Nanobody mutations at the surface of YeeF

The nanobody covered a surface of YeeF, a protein from Bacillota, where helices met neighbouring strands and loops, and where hydrophobic side chains lay among lysines. All structures and changes in binding described here were predicted, not measured.

Target sequence, possibly a single domain: MTEGGGVIKGREYSQHAMERMAPNTPQVRAELSRRAEKTAEQLGYKQGTQKYYEFCKKYVDPRNIPPSVIEDAIASTKPVAGKIVGTFVHETADVKVIVNANGKIVTVIPK

Starting nanobody: QVQLQESGGGLVQPGGSLRLSCAASGTIDSLLFMGWYRQAPGKERELVASIDDDGDTNYAESVEGRFTISRDNVKNTLYLQMNSLKPEDTAMYYCRDVLTGSWGQGTQVTVSS

Predicted complex (target, then binder):
């Protein structure tokens, strides 16, 4: 396992991608909520605003996403250049998967 | 461990432009949530602009429309394009990696005639 992440069937995943694959349990939701709120404040989002809510929702909604769904998204879509130079987006109705140029999964955003 | 180094600051007249850069090195996999902060003498450090791992951005109200944060994962560099600069923008500007809590050493921006 790489520091802060992992390897699944030969593909490298960041720690943050692995955390978003986590089971949807009260314990996981509470921890993700704590992390998202702390991060939102540090990024300047103001509690009570729509932007704060949208940021937190993006990172607090674990969906128990199995690796097969992530791999299917990559295999079944043509990547689109991401907003960050050097990243690429594979998006389906179920998931948005962001990879870098080496194919490492940087983040997984459930829909 | 992430190392952050800011550059691009300087003296500029009101209405001018500067582009700040923050070069990142070390354990850069943690560079998912980054921001630019500033501190004027006698004031608290405040957020100027931030960018998340999806590329979504957030700006302080005082700079929105004038400043643009962007990021290049090939060069591992965070940028702040500052246009229409005002004397109120005078401050030391810092780059931060939110997940590690690491700060750069800062670059001075001074806006005066």
């Amino acid at each position: 396992m790489t520091e802060g992440g992992g390897v699944i069937k030969g593909r490298e995943y960041s720690q943050h991608a692995m955390e978003r694959m986590a089971p949807n349990t009260p314990q996981v939701r509470a921890e993700l909520s704590r992390r998202a709120e702390k991060t939102a404040e540090q990024l300047g989002y103001k509690q009570g605003t729509q932007k704060y809510y949208e940021f937190c929702k993006k990172y607090v909604d674990p969906r128990n996403i199995p690796p097969s769904v992530i791999e299917d998204a990559i295999a079944s879509t043509k990547p689109v250049a991401g907003k960050i130079v050097g990243t690429f987006v594979h998006e389906t109705a179920d998931v948005k998967v962001i990879v870098n140029a080496n194919g490492k999964i940087v983040t997984v955003i459930p829909k | 461990q992430v190392q952050l180094q800011e550059s691009g600051g300087g003296l500029v007249q009101p209405g001018g432009s500067l582009r700040l850069s923050c070069a990142a090195s070390g354990t850069i996999d943690s560079l998912l949530f980054m921001g630019w902060y500033r501190q004027a003498p006698g004031k608290e450090r405040e957020l100027v602009a931030s960018i998340d791992d999806d590329g979504d951005t957030n700006y302080a109200e005082s700079v929105e429309g004038r400043f643009t944060i962007s990021r290049d994962n090939v060069k591992n560099t965070l940028y702040l394009q500052m246009n229409s600069l005002k004397p109120e923008d005078t401050a030391m500007y810092y780059c931060r990696d939110v997940l590690t809590g690491s700060w750069g050493q800062g670059t001075q921006v001074t806006v005066s005639s």

Numbering ran sequentially along each chain, without an antibody scheme. Each round mutated the parent, the best design up to that point.

1. Judged against the parent, the predicted hold of p.Asp29Ser + p.Asp56Ser + p.Leu99Phe was looser. The binder's Asp29 had formed a salt bridge with target Lys104, despite the like charge of target Glu12 nearby, and its Asp56 had paired with target Lys58 and Lys83. Position 99 had lacked a steady contact. Removing two acids may have mattered, but the variant could not be docked reliably.

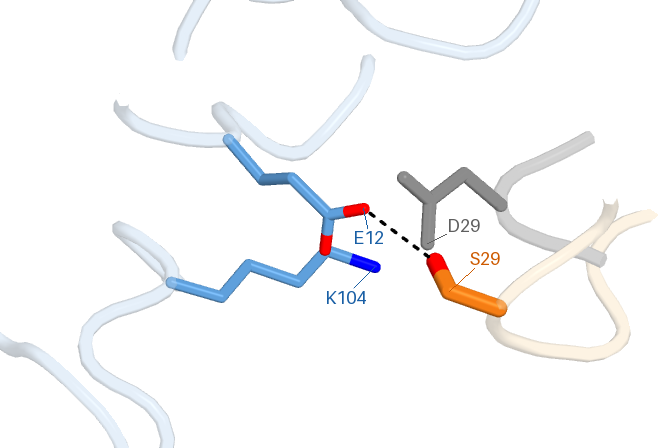
p.Asp29Ser near target Glu12 and Lys104, with the old side chain gray, the new one orange and target residues blue. Each close-up shows one of several predicted models, with close polar atoms joined by dashes; the text follows the consensus of the predictions, so the two can differ.

2. With p.Phe33Asp + p.Ser50Thr, the modelled interaction was undermined. In the binder's CDR1, Phe33 had rested against target Thr39, Leu43, Phe55 and Tyr59, while Ser50 in CDR2 had hydrogen-bonded to the backbone of target Leu43. The new placement was uncertain, though a charge probably suited this hydrophobic patch poorly.

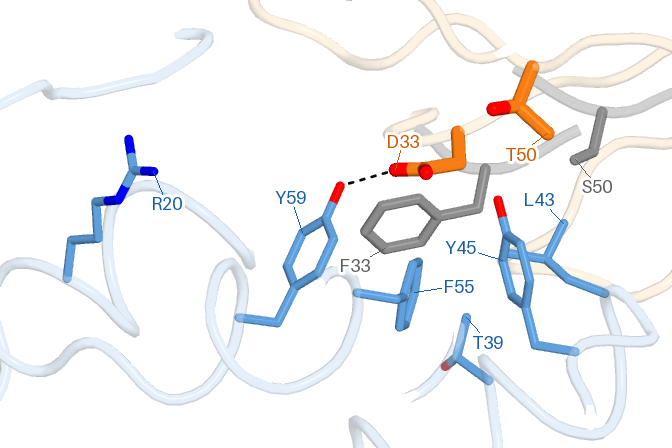
p.Phe33Asp + p.Ser50Thr near target Leu43, Phe55 and Tyr59.

3. The predicted outcome of p.Asp52Gln + p.Asp56Asn + p.Val98Ile was essentially no change, and the parent stayed. Both CDR2 acids gave up their salt bridges, but the binder's Gln52 hydrogen-bonded to target Tyr45 and lay against target Phe55, perhaps compensating. Its Ile98 met target Gln42 and Leu43 as valine had.

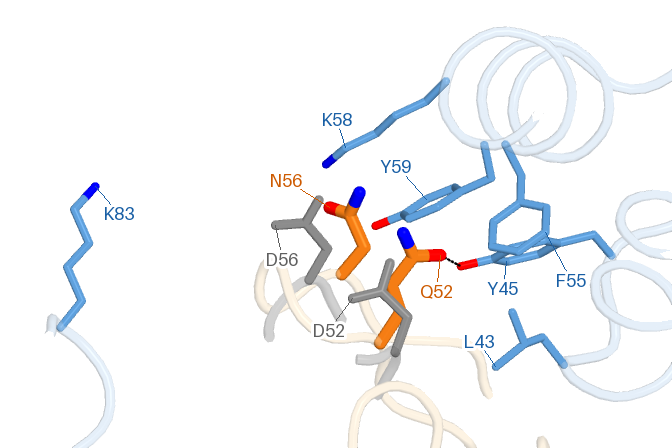
p.Asp52Gln + p.Asp56Asn near target Tyr45, Phe55, Lys58 and Lys83.

4. The p.Ser50Arg + p.Asp53Asn + p.Asp54Tyr + p.Asp56Glu variant had a far looser predicted hold. The binder's Asp53 had hydrogen-bonded to target Tyr59 and Thr107, and its Asp54 had paired with target Lys58 and Lys96. No dependable model of the complex emerged. Added bulk and reduced negative charge in CDR2 were both plausible causes.

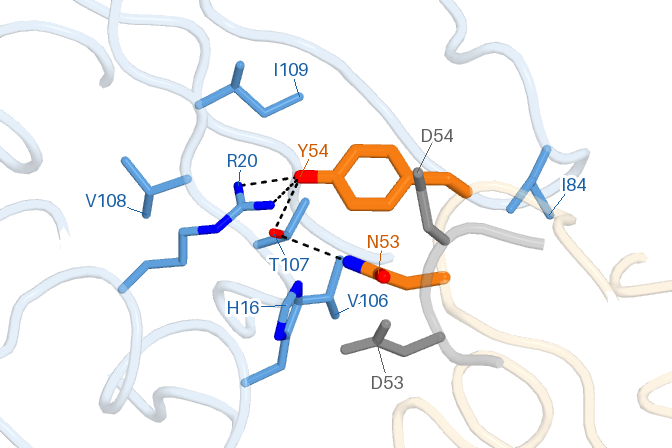
p.Asp54Tyr and p.Asp53Asn near target Val106, Thr107 and Ile109.

5. Under p.Ile51Leu + p.Asp53Asn + p.Asn58Ser + p.Arg96Phe, the computed interaction weakened. The binder's Asn58 had hydrogen-bonded to target Lys51 and the backbone of target Leu43 and Gly44, which a shorter serine might not reach. Its Ile51 and Arg96 had only grazed YeeF. With the variant's position unresolved, the cause remained unclear.

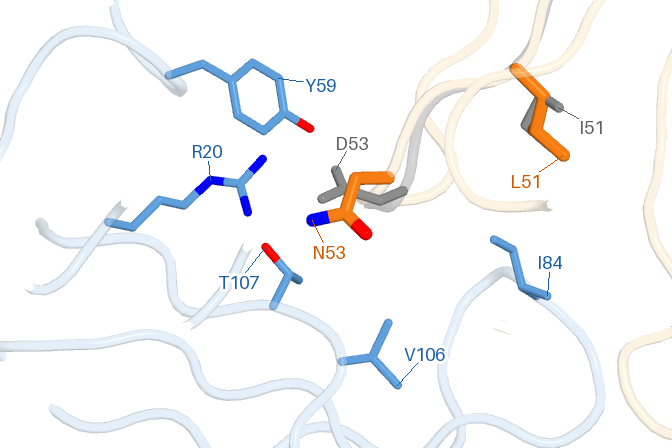
p.Asp53Asn and p.Ile51Leu, laid onto the parent's pose, near target Tyr59, Ile84 and Thr107.

6. For p.Asp53Tyr + p.Asp54Glu, predicted engagement was about the same, and neither mutation was kept. The binder's Tyr53 still lay against target Thr107, without the aspartate's hydrogen bonds, and its Glu54 retained the salt bridge to target Lys58. Position 53 apparently tolerated a ring, at least beside an acid.

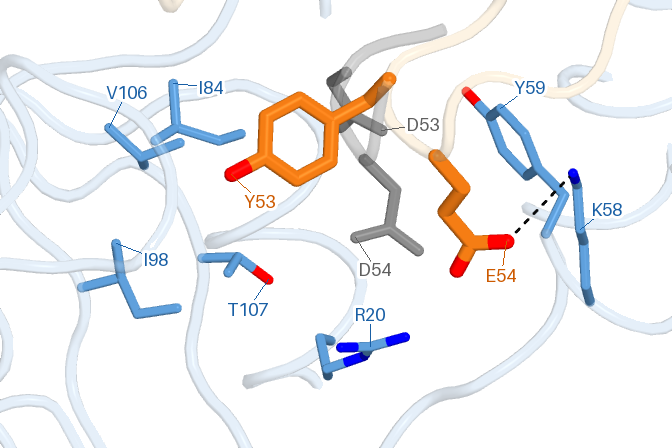
p.Asp53Tyr + p.Asp54Glu near target Lys58, Tyr59 and Thr107.

7. Against the parent, p.Ser30Glu + p.Gly101Glu gave a firmer predicted hold, and both were carried forward. Neither position had made a steady contact before. The binder's Glu30 now paired with target Lys104, hydrogen-bonded to target Asn100 and touched target Val106, while its Glu101 in CDR3 paired with target Lys38. Binder Asp29 also gained contacts with target Ser14 and Gln15. Matching acids to lysines probably helped, though the two contributions were not separated.

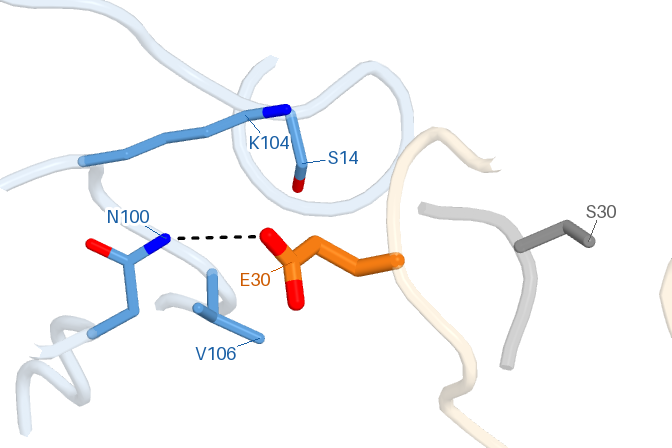
p.Ser30Glu near target Ser14, Asn100, Lys104 and Val106.

8. With p.Asp52Glu + p.Asn58Asp + p.Val98Asn + p.Leu99Arg, the modelled interaction was reinforced, making this the new parent. The binder's Glu52 kept the salt bridge to target Lys58, and its Asp58 exchanged several hydrogen bonds for a salt bridge to target Lys51. In CDR3, Asn98 only brushed YeeF and Arg99 made no lasting contact. The nanobody also shifted, bringing its Leu32 against target Tyr59, so the added charge pair was only one possible explanation.

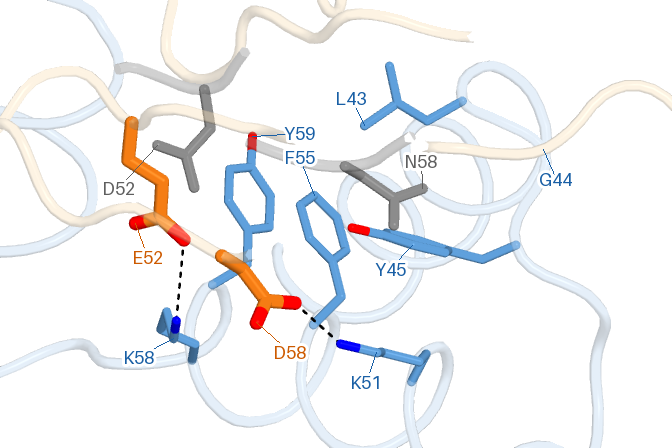
p.Asp52Glu + p.Asn58Asp near target Lys51, Phe55 and Lys58.

9. The outcome of p.Leu32His + p.Asp53Lys + p.Asp56Lys was a large predicted loss. The binder's Leu32 had sat against target His16 and Tyr59, its Asp53 had hydrogen-bonded to that histidine, and its Asp56 had paired with target Lys83. No trustworthy pose was found, but two charge reversals facing a lysine-rich surface were likely to be repulsive.

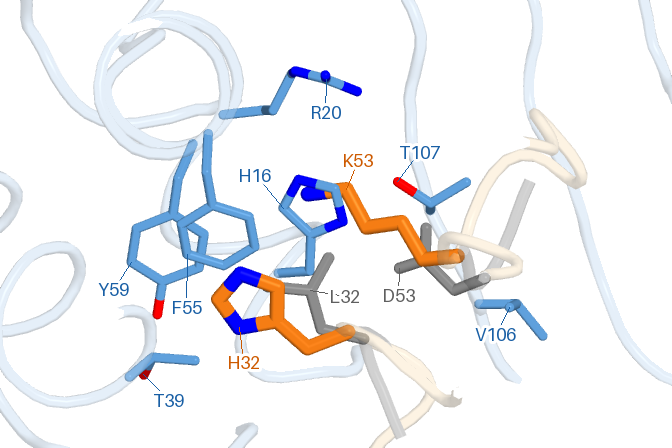
p.Asp53Lys and p.Leu32His, laid onto the parent's pose, near target His16, Tyr59 and Thr107.

10. Relative to the parent, p.Leu32Tyr + p.Asp54Trp + p.Gly55Phe was predicted to hold far more loosely. The binder's Asp54 had touched target Ile109, and its Gly55 had skimmed target Lys83 and Ile84. Three large rings may have crowded the interface or distorted CDR2, although the complex was too uncertain to show this.

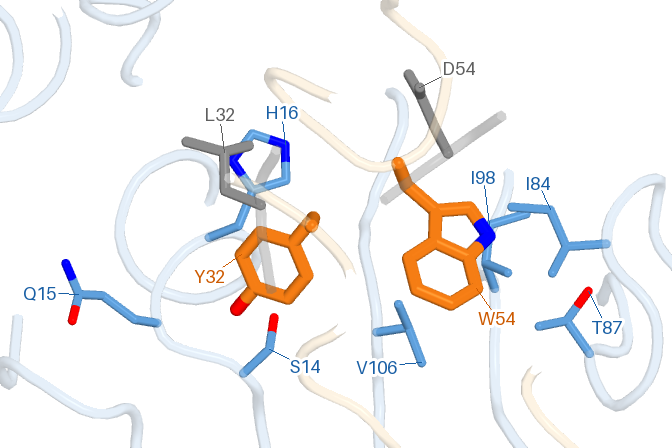
p.Asp54Trp and p.Leu32Tyr near target His16, Ile84 and Val106.

11. After p.Glu30Asp + p.Asp56Gly + p.Asn98Ile, the computed interaction was weaker. The binder's shorter Asp30 still paired with target Lys104 but no longer packed against it or target Ser14. Its Gly56 lost the salt bridge to target Lys83. New packing by binder Ile98 on target Gln42 and Leu43 apparently did not offset the losses.

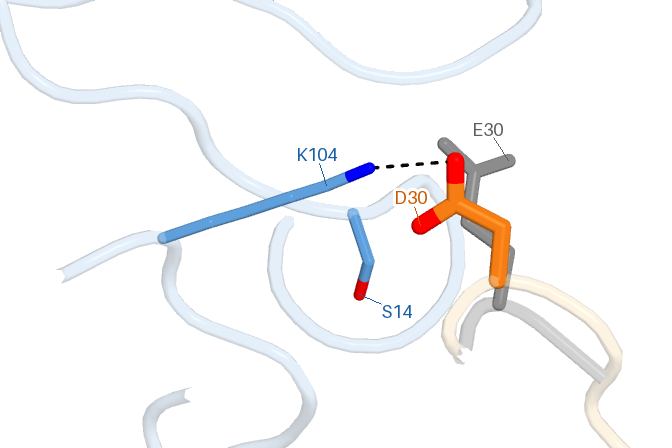
p.Glu30Asp near target Ser14 and Lys104.

12. The predicted outcome of p.Phe33Val + p.Arg96Lys + p.Asp97Thr was an improvement, and all three entered the parent. The binder's Val33 met target Leu43 and Phe55, where phenylalanine had by then been touching target Leu43 and Tyr45. Its Lys96 preserved a hydrogen bond to the backbone of target Gln42, its Thr97 remained peripheral, and its Asn98 settled against target Thr39. Valine may have fitted the patch better, but these modest differences did not single out a cause.

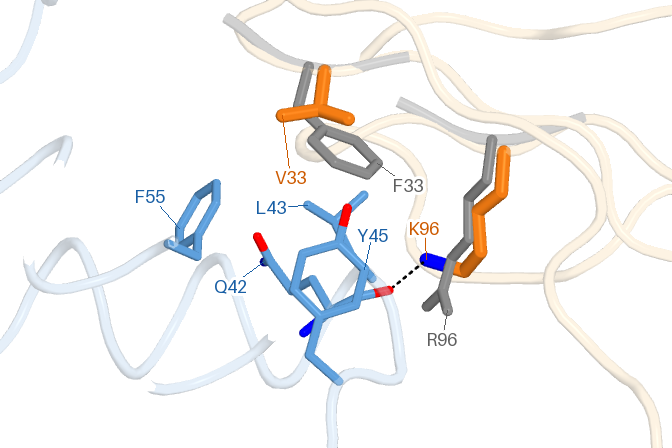
p.Phe33Val and p.Arg96Lys near target Gln42, Leu43, Tyr45 and Phe55.

13. The predicted hold of p.Glu30Asp + p.Ile51Leu was neither firmer nor looser, so the parent remained. The binder's Asp30 again kept only the salt bridge to target Lys104, and its Leu51 lost a faint contact with target Ile84. Charge seemed to matter more than length at position 30, suggesting that the loss in round 11 arose from the other mutations.

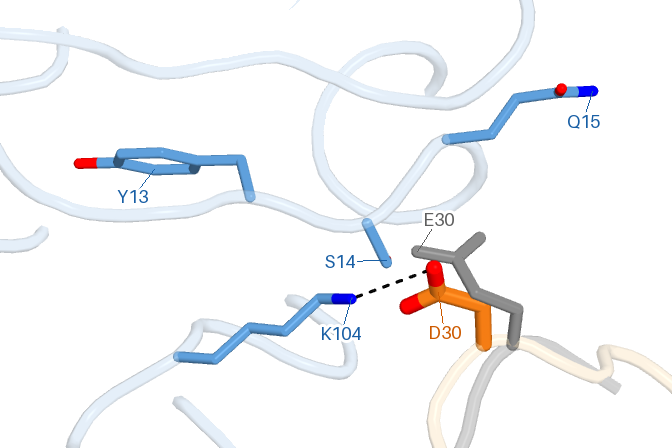
p.Glu30Asp near target Ser14, Gln15 and Lys104.

14. With p.Ile51Phe + p.Glu52Trp + p.Lys96His, the modelled interaction was severely undermined. The binder's Phe51 packed on target Ile84, its Trp52 on target Phe55 and Lys58, and its His96 on target Leu43. However, position 52 lost its salt bridge to target Lys58 and hydrogen bond to target Tyr59, and binder Val33 parted from target Phe55. Since glutamine had been tolerated at 52 in round 3, bulk may have mattered beyond the missing charge.

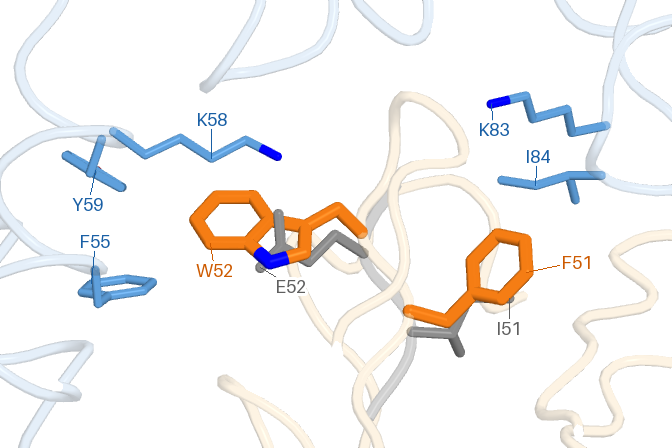
p.Glu52Trp and p.Ile51Phe near target Phe55, Lys58, Tyr59 and Ile84.

15. For p.Glu30Asp + p.Leu32Ser + p.Val33Tyr + p.Asp53Leu, the result was a large predicted loss. The binder's Ser32 scarcely reached target His16, whereas leucine had covered target His16, Phe55 and Tyr59. Its Tyr33 added packing on target Tyr59, but its Leu53 gave up the hydrogen bond to target His16, and binder Glu52 and Asp54 also lost polar contacts. Shrinking position 32 was a plausible contributor.

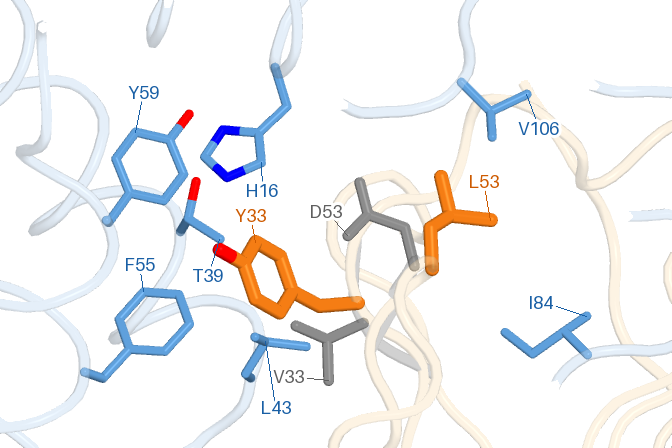
p.Val33Tyr and p.Asp53Leu near target His16, Phe55, Tyr59 and Val106.

16. Compared with the parent, p.Glu30Asp + p.Val33Phe + p.Glu52Asp + p.Asn98Ile had a looser predicted hold. The binder's Phe33 reached the same target residues as valine. Its Asp52 kept the polar bonds to target Lys58 and Tyr59 but not the packing, and its Ile98 lost contact with target Thr39. Binder Asp54 also lost its salt bridge, so several small losses may have added up.

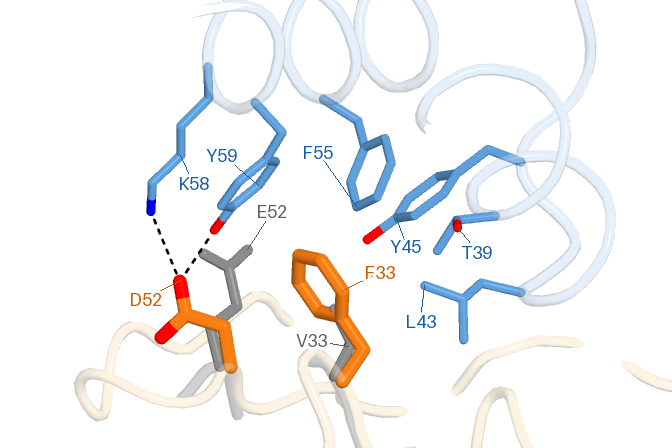
p.Glu52Asp and p.Val33Phe near target Leu43, Phe55, Lys58 and Tyr59.

The best design came from round 12 and also carried the mutations of rounds 7 and 8. It was predicted to bind far better than the starting nanobody, with a confidently modelled interface.

Final nanobody: QVQLQESGGGLVQPGGSLRLSCAASGTIDELLVMGWYRQAPGKERELVASIEDDGDTDYAESVEGRFTISRDNVKNTLYLQMNSLKPEDTAMYYCKTNRTESWGQGTQVTVSS

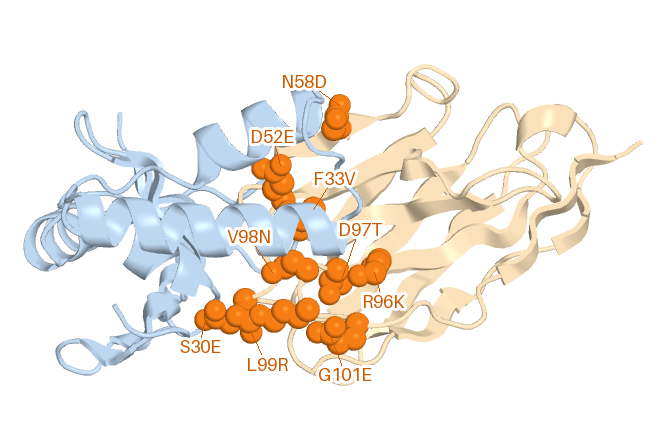
The whole final complex, with YeeF pale blue, the nanobody pale orange and side chains that differ from the start as orange spheres.

Overall, the predictions favored a binder that placed acids around a compact hydrophobic centre. Binder Glu30 faced target Lys104, binder Glu52, Asp54 and Asp56 shared target Lys58, with the last also reaching target Lys83, and binder Asp58 faced target Lys51. At the centre, binder Leu32 and Val33 together covered target His16, Leu43, Phe55 and Tyr59. Hydrogen bonds from binder Tyr37, Arg71, Asn73 and Lys96 to the backbone of target Gln42, Leu43 and Val85 completed the interface.

The predictions went against variants with positive charge in CDR2, a charge at binder position 33, a replacement for binder Leu32, or large rings at binder positions 51, 52, 54 and 55. Mutations were always tested in groups, so these preferences remained inferences about individual positions.